# Mutating an antibody against a Spo0A homolog

A proline, its side chain closed into a rigid ring, sits in a surface loop of the Stage 0 sporulation protein A homolog (Spo0A), a bacterial protein. This loop and the helices beside it form the site addressed here by an antibody Fv, made of heavy chain (HC) and light chain (LC) variable domains.

Target sequence: MENKTVLIVDDDEEIQKLLSVFIKKLGYRAETRTNAIRAKEWLSSNRPILMLIDIMLPDATGIELCQWLNSQEDLKNIPVIHMSALTDEIAQEDSLLSGARDFISKPFDFKILKKKIENLVKEER

Starting Fv: VH: QVQLVQSGAEVKKPGASVKVSCETSGYSLTDSVTSWVRQAPGHGLEWMGWINPAFGRTNYAQKLQGRVTMTTDTSTSTAYMELRSLRSDDTAVYYCARSTRDDFYLAYWGQGTLVTVSS VL: DIQMTQSPSSVSASVGDRVTITCRASQGISKGLAWFQHKPGKAPKLLIYAASKLQSGVPSRFSGSGSGTDFTLTISSLQPEDFATYYCQQIYNYQRTFGQGTRLEIK

Nothing here has been measured at the bench: the structures and all effects on binding are computed. Numbering runs sequentially along each chain, without an antibody numbering scheme. Antibody residues carry the prefix HC or LC, and unprefixed residues belong to the target. Each candidate is built from and compared with the reference, the best design up to that point.

In the starting model, the target loop from Met56 to Thr61 meets both chains. CDR-H2 also reaches helical residues including Ile37, Glu64 and Trp68, while CDR-H3 lies near Arg38 and Glu41.

## LC arginine 96 to lysine

Changing LC arginine 96 to lysine, in CDR-L3, is predicted to diminish binding sharply. The arginine donates a hydrogen bond to the backbone of Pro58, whereas the lysine candidate finds no reliable docking position. Both side chains are positive, so charge alone seems insufficient. The reach and flat guanidinium group of arginine may be what this backbone contact requires.

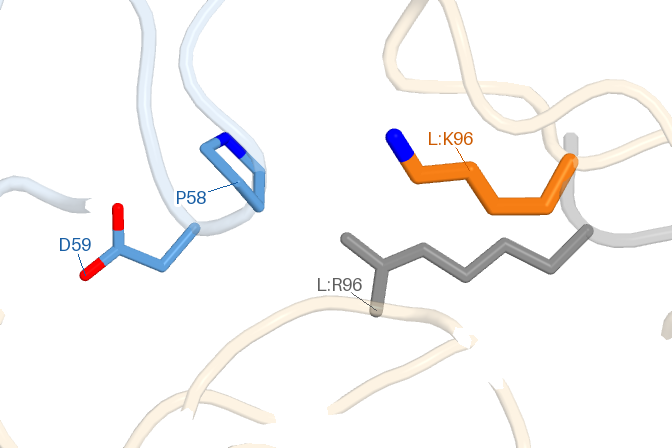
LC arginine 96 to lysine beside Pro58 and Asp59, with the old side chain gray, the new one orange and target residues blue. Here and below, any dashes link polar atoms that lie close in one sampled model; a bond that most other predictions lack is treated as absent in the text.

## HC arginine 101 to histidine

The mutation of HC arginine 101 to histidine, in CDR-H3, leaves predicted binding about the same. The arginine forms a salt bridge with Glu41 but also lies close to the like charge of Arg38. Histidine gives up both the attraction and the repulsion, and a backbone hydrogen bond to Arg38 appears. These effects plausibly cancel, and the reference stays.

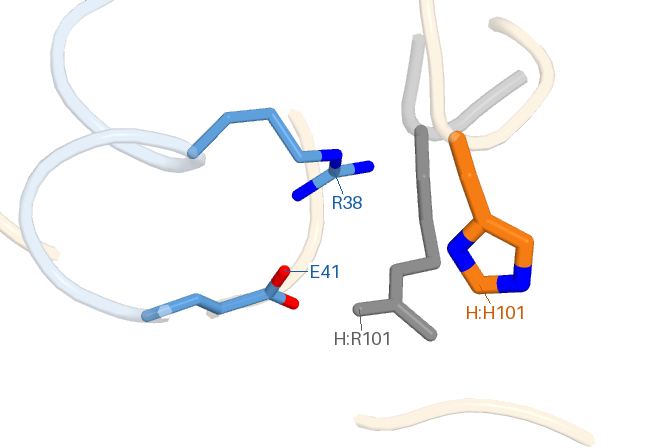
HC arginine 101 to histidine, with target residues Arg38 and Glu41.

## HC arginine 101 to tyrosine

With HC arginine 101 to tyrosine, the modelled interface improves. Like histidine, tyrosine removes the charge next to Arg38 and has a backbone hydrogen bond to it. It also packs against Arg38 and Glu41 and hydrogen bonds to Glu41. Nearby, HC Asp31 gains a backbone hydrogen bond to Arg38, while HC Asp102 loses its salt bridge to that residue.

The comparison with histidine suggests that relieving repulsion is not enough. A longer, neutral aromatic side chain can also lie against both charged residues and still offer glutamate a polar partner. This candidate becomes the reference.

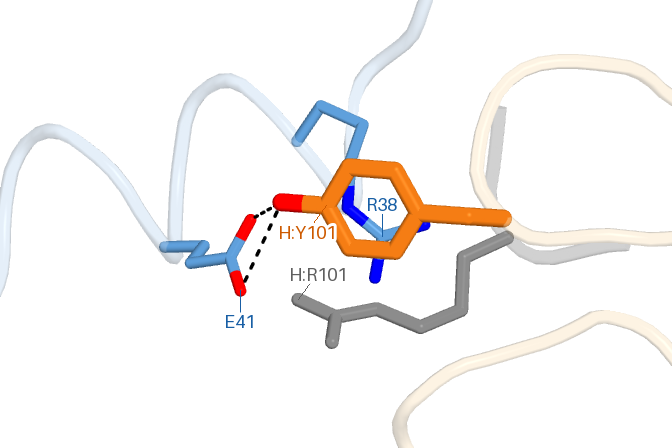
HC arginine 101 to tyrosine, shown against Arg38 and Glu41.

## HC arginine 57 to leucine

In CDR-H2, HC arginine 57 to leucine is computed to be roughly neutral. The arginine packs against Glu64 and forms a salt bridge with it. In the candidate, the antibody docks differently, and the leucine lies among Leu18, Val21, Phe22 and Phe110. Those hydrophobic neighbors suit leucine, but the result says little about whether it is tolerated beside Glu64. The mutation is not kept.

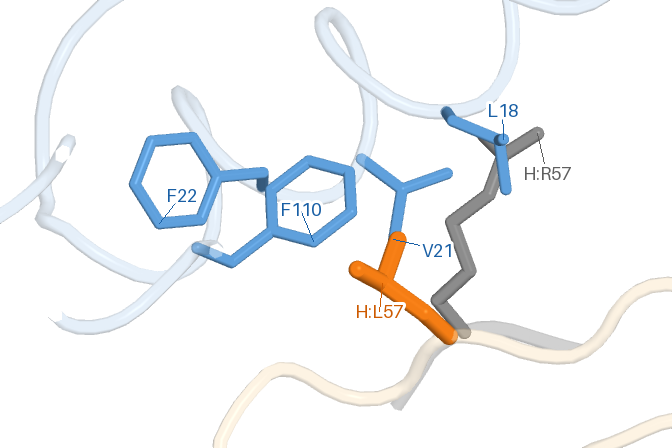
HC arginine 57 to leucine near Leu18, Val21, Phe22 and Phe110, with the old binder superimposed on the new pose.

## HC aspartate 102 to asparagine

The modelled interface deteriorates severely when HC aspartate 102 to asparagine is introduced in CDR-H3. In the reference this residue has a backbone hydrogen bond to Thr34, and the candidate yields no dependable complex. Asparagine has the same backbone and nearly the same shape, so that contact does not explain the loss. Although the salt bridge to Arg38 is already gone, the negative charge may still help near it, or may support the shape of the antibody loop.

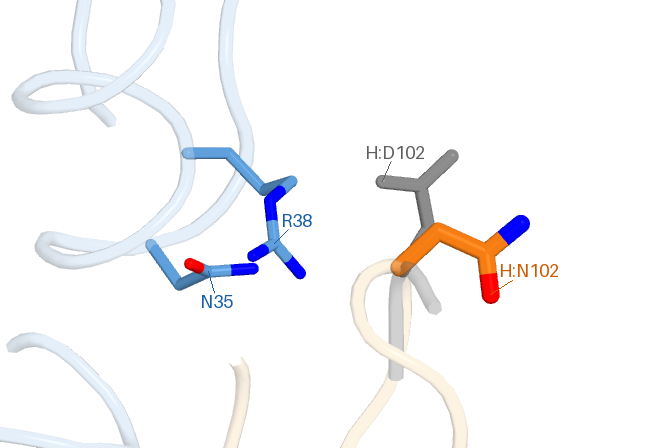
HC aspartate 102 to asparagine near Asn35 and Arg38, with the candidate overlaid on the reference pose.

## HC phenylalanine 55 to tyrosine and LC arginine 96 to tyrosine

Together, HC phenylalanine 55 to tyrosine and LC arginine 96 to tyrosine are computed to be strongly unfavorable. In the reference, HC Phe55 of CDR-H2 nestles among Ala36, Ile37, Lys40, Ala60, Leu65 and Trp68, and LC Arg96 bonds to the Pro58 backbone. The candidate has no credible binding arrangement.

A hydroxyl could be costly in that largely nonpolar pocket. However, replacing LC Arg96 with lysine is already very damaging in the model, so the effect of the HC mutation cannot be read from this pair.

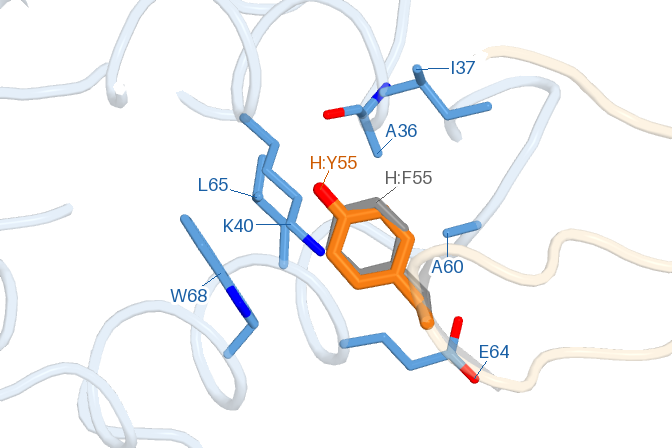
HC phenylalanine 55 to tyrosine among Ala36, Ile37, Lys40, Ala60, Glu64, Leu65 and Trp68, with the candidate overlaid on the reference pose.

## HC phenylalanine 104 to valine

Making the CDR-H3 mutation HC phenylalanine 104 to valine is predicted to boost binding. The phenylalanine packs against Asn35, Pro58 and Asp59, and the valine retains only Pro58 in this model. Elsewhere, HC Asp31 gains a salt bridge to Arg38, and HC Asn52 loses a hydrogen bond to Asp59.

Less direct contact can thus accompany a better prediction. Perhaps the smaller side chain still covers the proline ring while letting neighboring loops settle more comfortably. Valine joins HC Tyr101 in the reference.

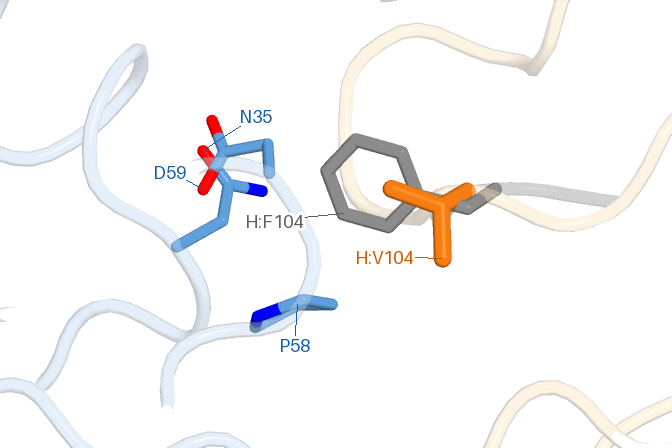
HC phenylalanine 104 to valine, with Asn35, Pro58 and Asp59.

## HC arginine 57 to lysine

For HC arginine 57 to lysine, the computed effect is unfavorable. Lysine keeps both the packing and the salt bridge with Glu64 and additionally touches Ala60, so the contacts offer no clear explanation. Arginine may pair with the carboxylate in a better geometry in this pose, and it remains in the reference.

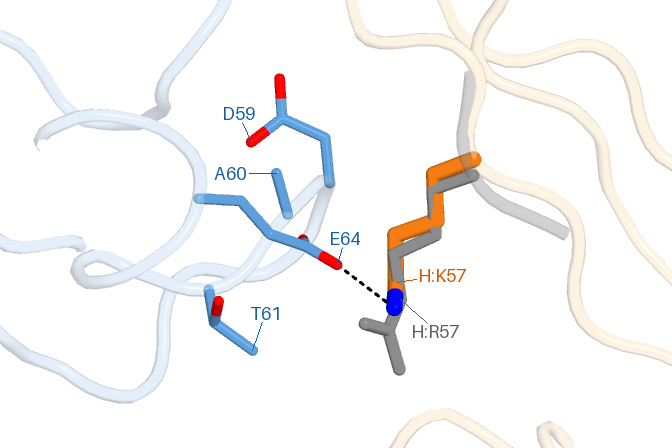
HC arginine 57 to lysine beside Asp59, Ala60, Thr61 and Glu64.

## HC glycine 56 to aspartate and LC glycine 32 to asparagine

The combination of HC glycine 56 to aspartate, in CDR-H2, and LC glycine 32 to asparagine, in CDR-L1, is computed to be favorable. Neither glycine has a persistent contact with the target. HC Asp56 has none either, and LC Asn32 only grazes Asp11. Such sparse contact does not account for the gain. Replacing glycine can stiffen a loop, which might help, but neither mutation can be credited alone. Both are carried forward.

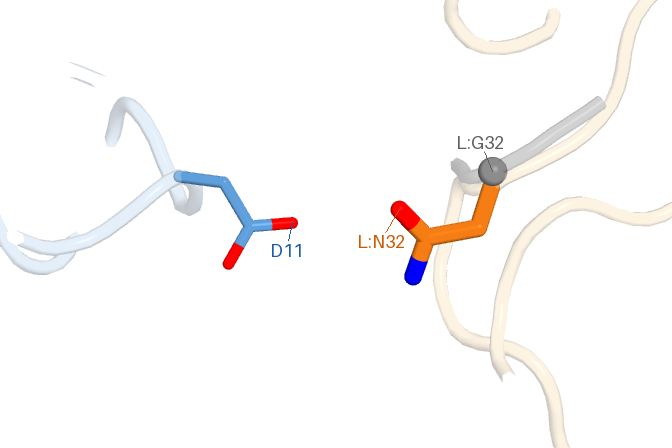
LC glycine 32 to asparagine, with target residue Asp11.

## HC alanine 54 to serine and LC asparagine 32 to glycine

Predicted binding hardly moves with HC alanine 54 to serine and LC asparagine 32 to glycine. The serine, in CDR-H2, preserves the backbone hydrogen bond to Lys40 and adds one through its side chain. Restoring the LC glycine removes the faint contact with Asp11. The mutations may offset each other, or both may matter little. The reference is unchanged.

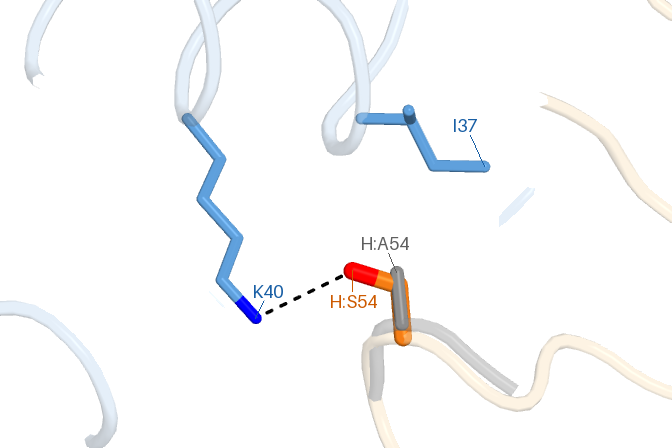
HC alanine 54 to serine near Ile37 and Lys40.

## LC tyrosine 94 to phenylalanine

In CDR-L3, LC tyrosine 94 to phenylalanine is predicted to diminish binding. The tyrosine packs against Met56, Pro58 and Thr61 and hydrogen bonds to the backbone of Leu57, Ala60 and Thr61. Phenylalanine, lacking the hydroxyl, loses those bonds and rests only on Ala60 and Thr61. The hydroxyl appears to fasten the ring into the target loop.

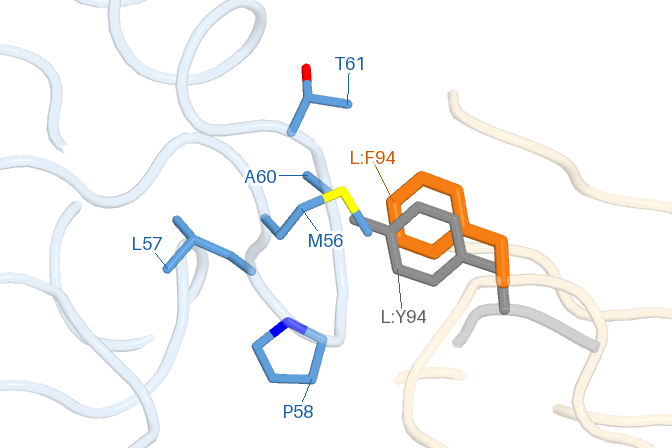
LC tyrosine 94 to phenylalanine against Met56, Leu57, Pro58, Ala60 and Thr61.

## LC tyrosine 94 to valine

With LC tyrosine 94 to valine, the modelled interface deteriorates drastically. The tyrosine's packing and hydrogen bonds give way to a model with no settled placement of the antibody. Valine has neither a ring nor a polar tip, and is probably too short to span this part of the loop.

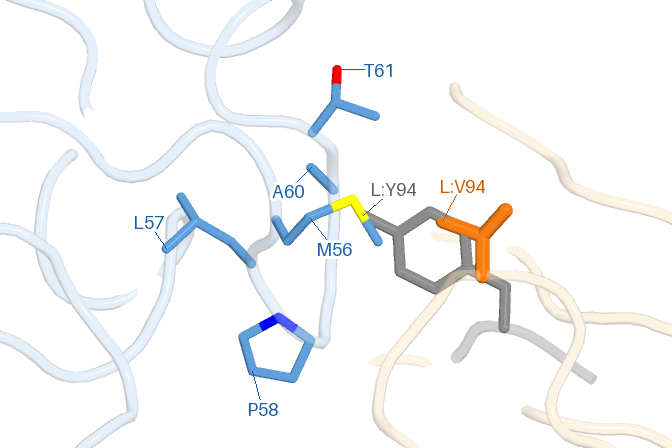
LC tyrosine 94 to valine, with Met56, Leu57, Pro58, Ala60 and Thr61.

## LC tyrosine 94 to histidine

The mutation LC tyrosine 94 to histidine is computed to be unfavorable. Histidine keeps hydrogen bonds to the Leu57 and Ala60 backbone and packs against Met56 and Ala60. It loses the tyrosine's packing on Pro58 and all contact with Thr61. Phenylalanine and histidine each seem to supply part of what tyrosine offers, while valine supplies too little to hold the pose. Tyrosine stays.

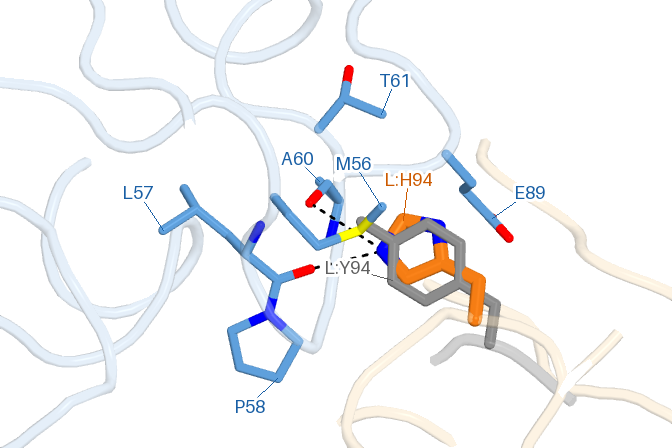
LC tyrosine 94 to histidine, shown with Met56, Leu57, Pro58, Ala60, Thr61 and Glu89.

## HC aspartate 31 to asparagine and LC arginine 96 to asparagine

Pairing HC aspartate 31 to asparagine, in CDR-H1, with LC arginine 96 to asparagine is predicted to diminish binding greatly. HC Asp31 holds Arg38 through a salt bridge and a backbone hydrogen bond, whereas its replacement merely brushes Ile37 and Arg38. LC Asn96 loses the bond to Pro58 and finds no stable partner. LC Tyr94 also loses its packing on Pro58 and its bond to the Thr61 backbone.

The two mutations cannot be separated, although the disturbance of LC Tyr94 suggests that LC Arg96 helps position its neighbor. Neither is kept.

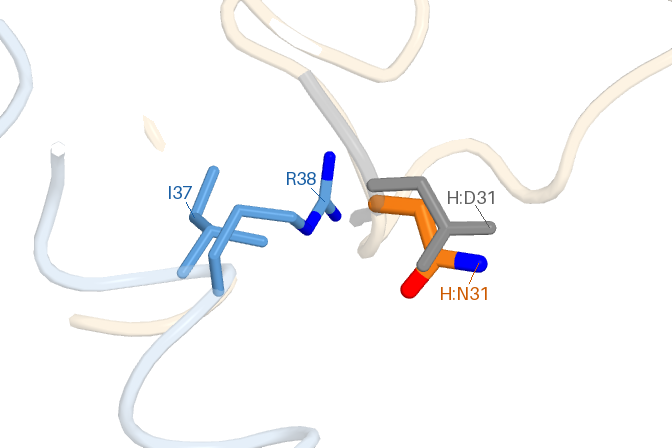
HC aspartate 31 to asparagine beside Ile37 and Arg38.

## HC valine 33 to threonine

The modelled interface is essentially unchanged by HC valine 33 to threonine, in CDR-H1. Both residues pack against Asp59. Threonine has nearly the shape of valine, and its hydroxyl gains no hydrogen bond to the target, so shape may matter more than polarity here. Valine is retained.

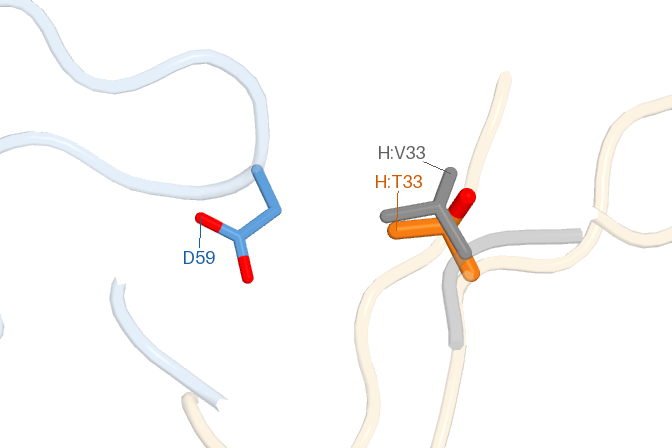
HC valine 33 to threonine next to Asp59.

## The resulting antibody

The best design carries HC glycine 56 to aspartate, HC arginine 101 to tyrosine, HC phenylalanine 104 to valine and LC glycine 32 to asparagine. It is predicted to bind far better than the starting Fv, with moderate confidence in the modelled interface.

Final Fv: VH: QVQLVQSGAEVKKPGASVKVSCETSGYSLTDSVTSWVRQAPGHGLEWMGWINPAFDRTNYAQKLQGRVTMTTDTSTSTAYMELRSLRSDDTAVYYCARSTYDDVYLAYWGQGTLVTVSS VL: DIQMTQSPSSVSASVGDRVTITCRASQGISKNLAWFQHKPGKAPKLLIYAASKLQSGVPSRFSGSGSGTDFTLTISSLQPEDFATYYCQQIYNYQRTFGQGTRLEIK

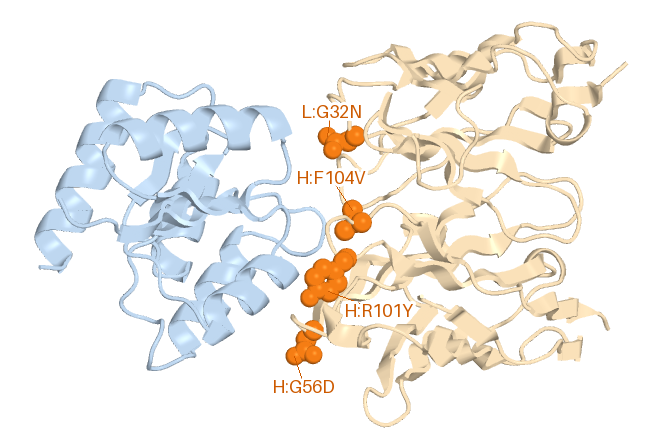
The final complex, with the target pale blue, the antibody pale orange and side chains that differ from the start as orange spheres.

## What this target wants from a binder

The predictions favor a binder that grips the backbone of the loop around Pro58. LC position 94 calls for tyrosine, with both ring and hydroxyl, and LC position 96 for arginine. At HC position 104, compact valine is preferred to phenylalanine. Asp59 is covered by HC Trp50 and a small branched residue at HC position 33, while HC Asn52 bonds to its backbone.

Beside Arg38 and Glu41, the models favor neutral tyrosine at HC position 101, flanked by aspartates at HC positions 31 and 102. HC Phe55 fills the pocket by Trp68, and HC Arg57 and LC Lys53 pair with Glu64 and Glu13. The cases for HC Asp31, HC Phe55 and LC Lys53 rest mainly on their contacts, since none is mutated alone.

The predictions argue against a positive charge facing Arg38, and against assuming that a similar side chain will serve. Lysine for HC Arg57 or LC Arg96, asparagine for HC Asp102 and phenylalanine for LC Tyr94 are all conservative mutations, and all are computed to be unfavorable.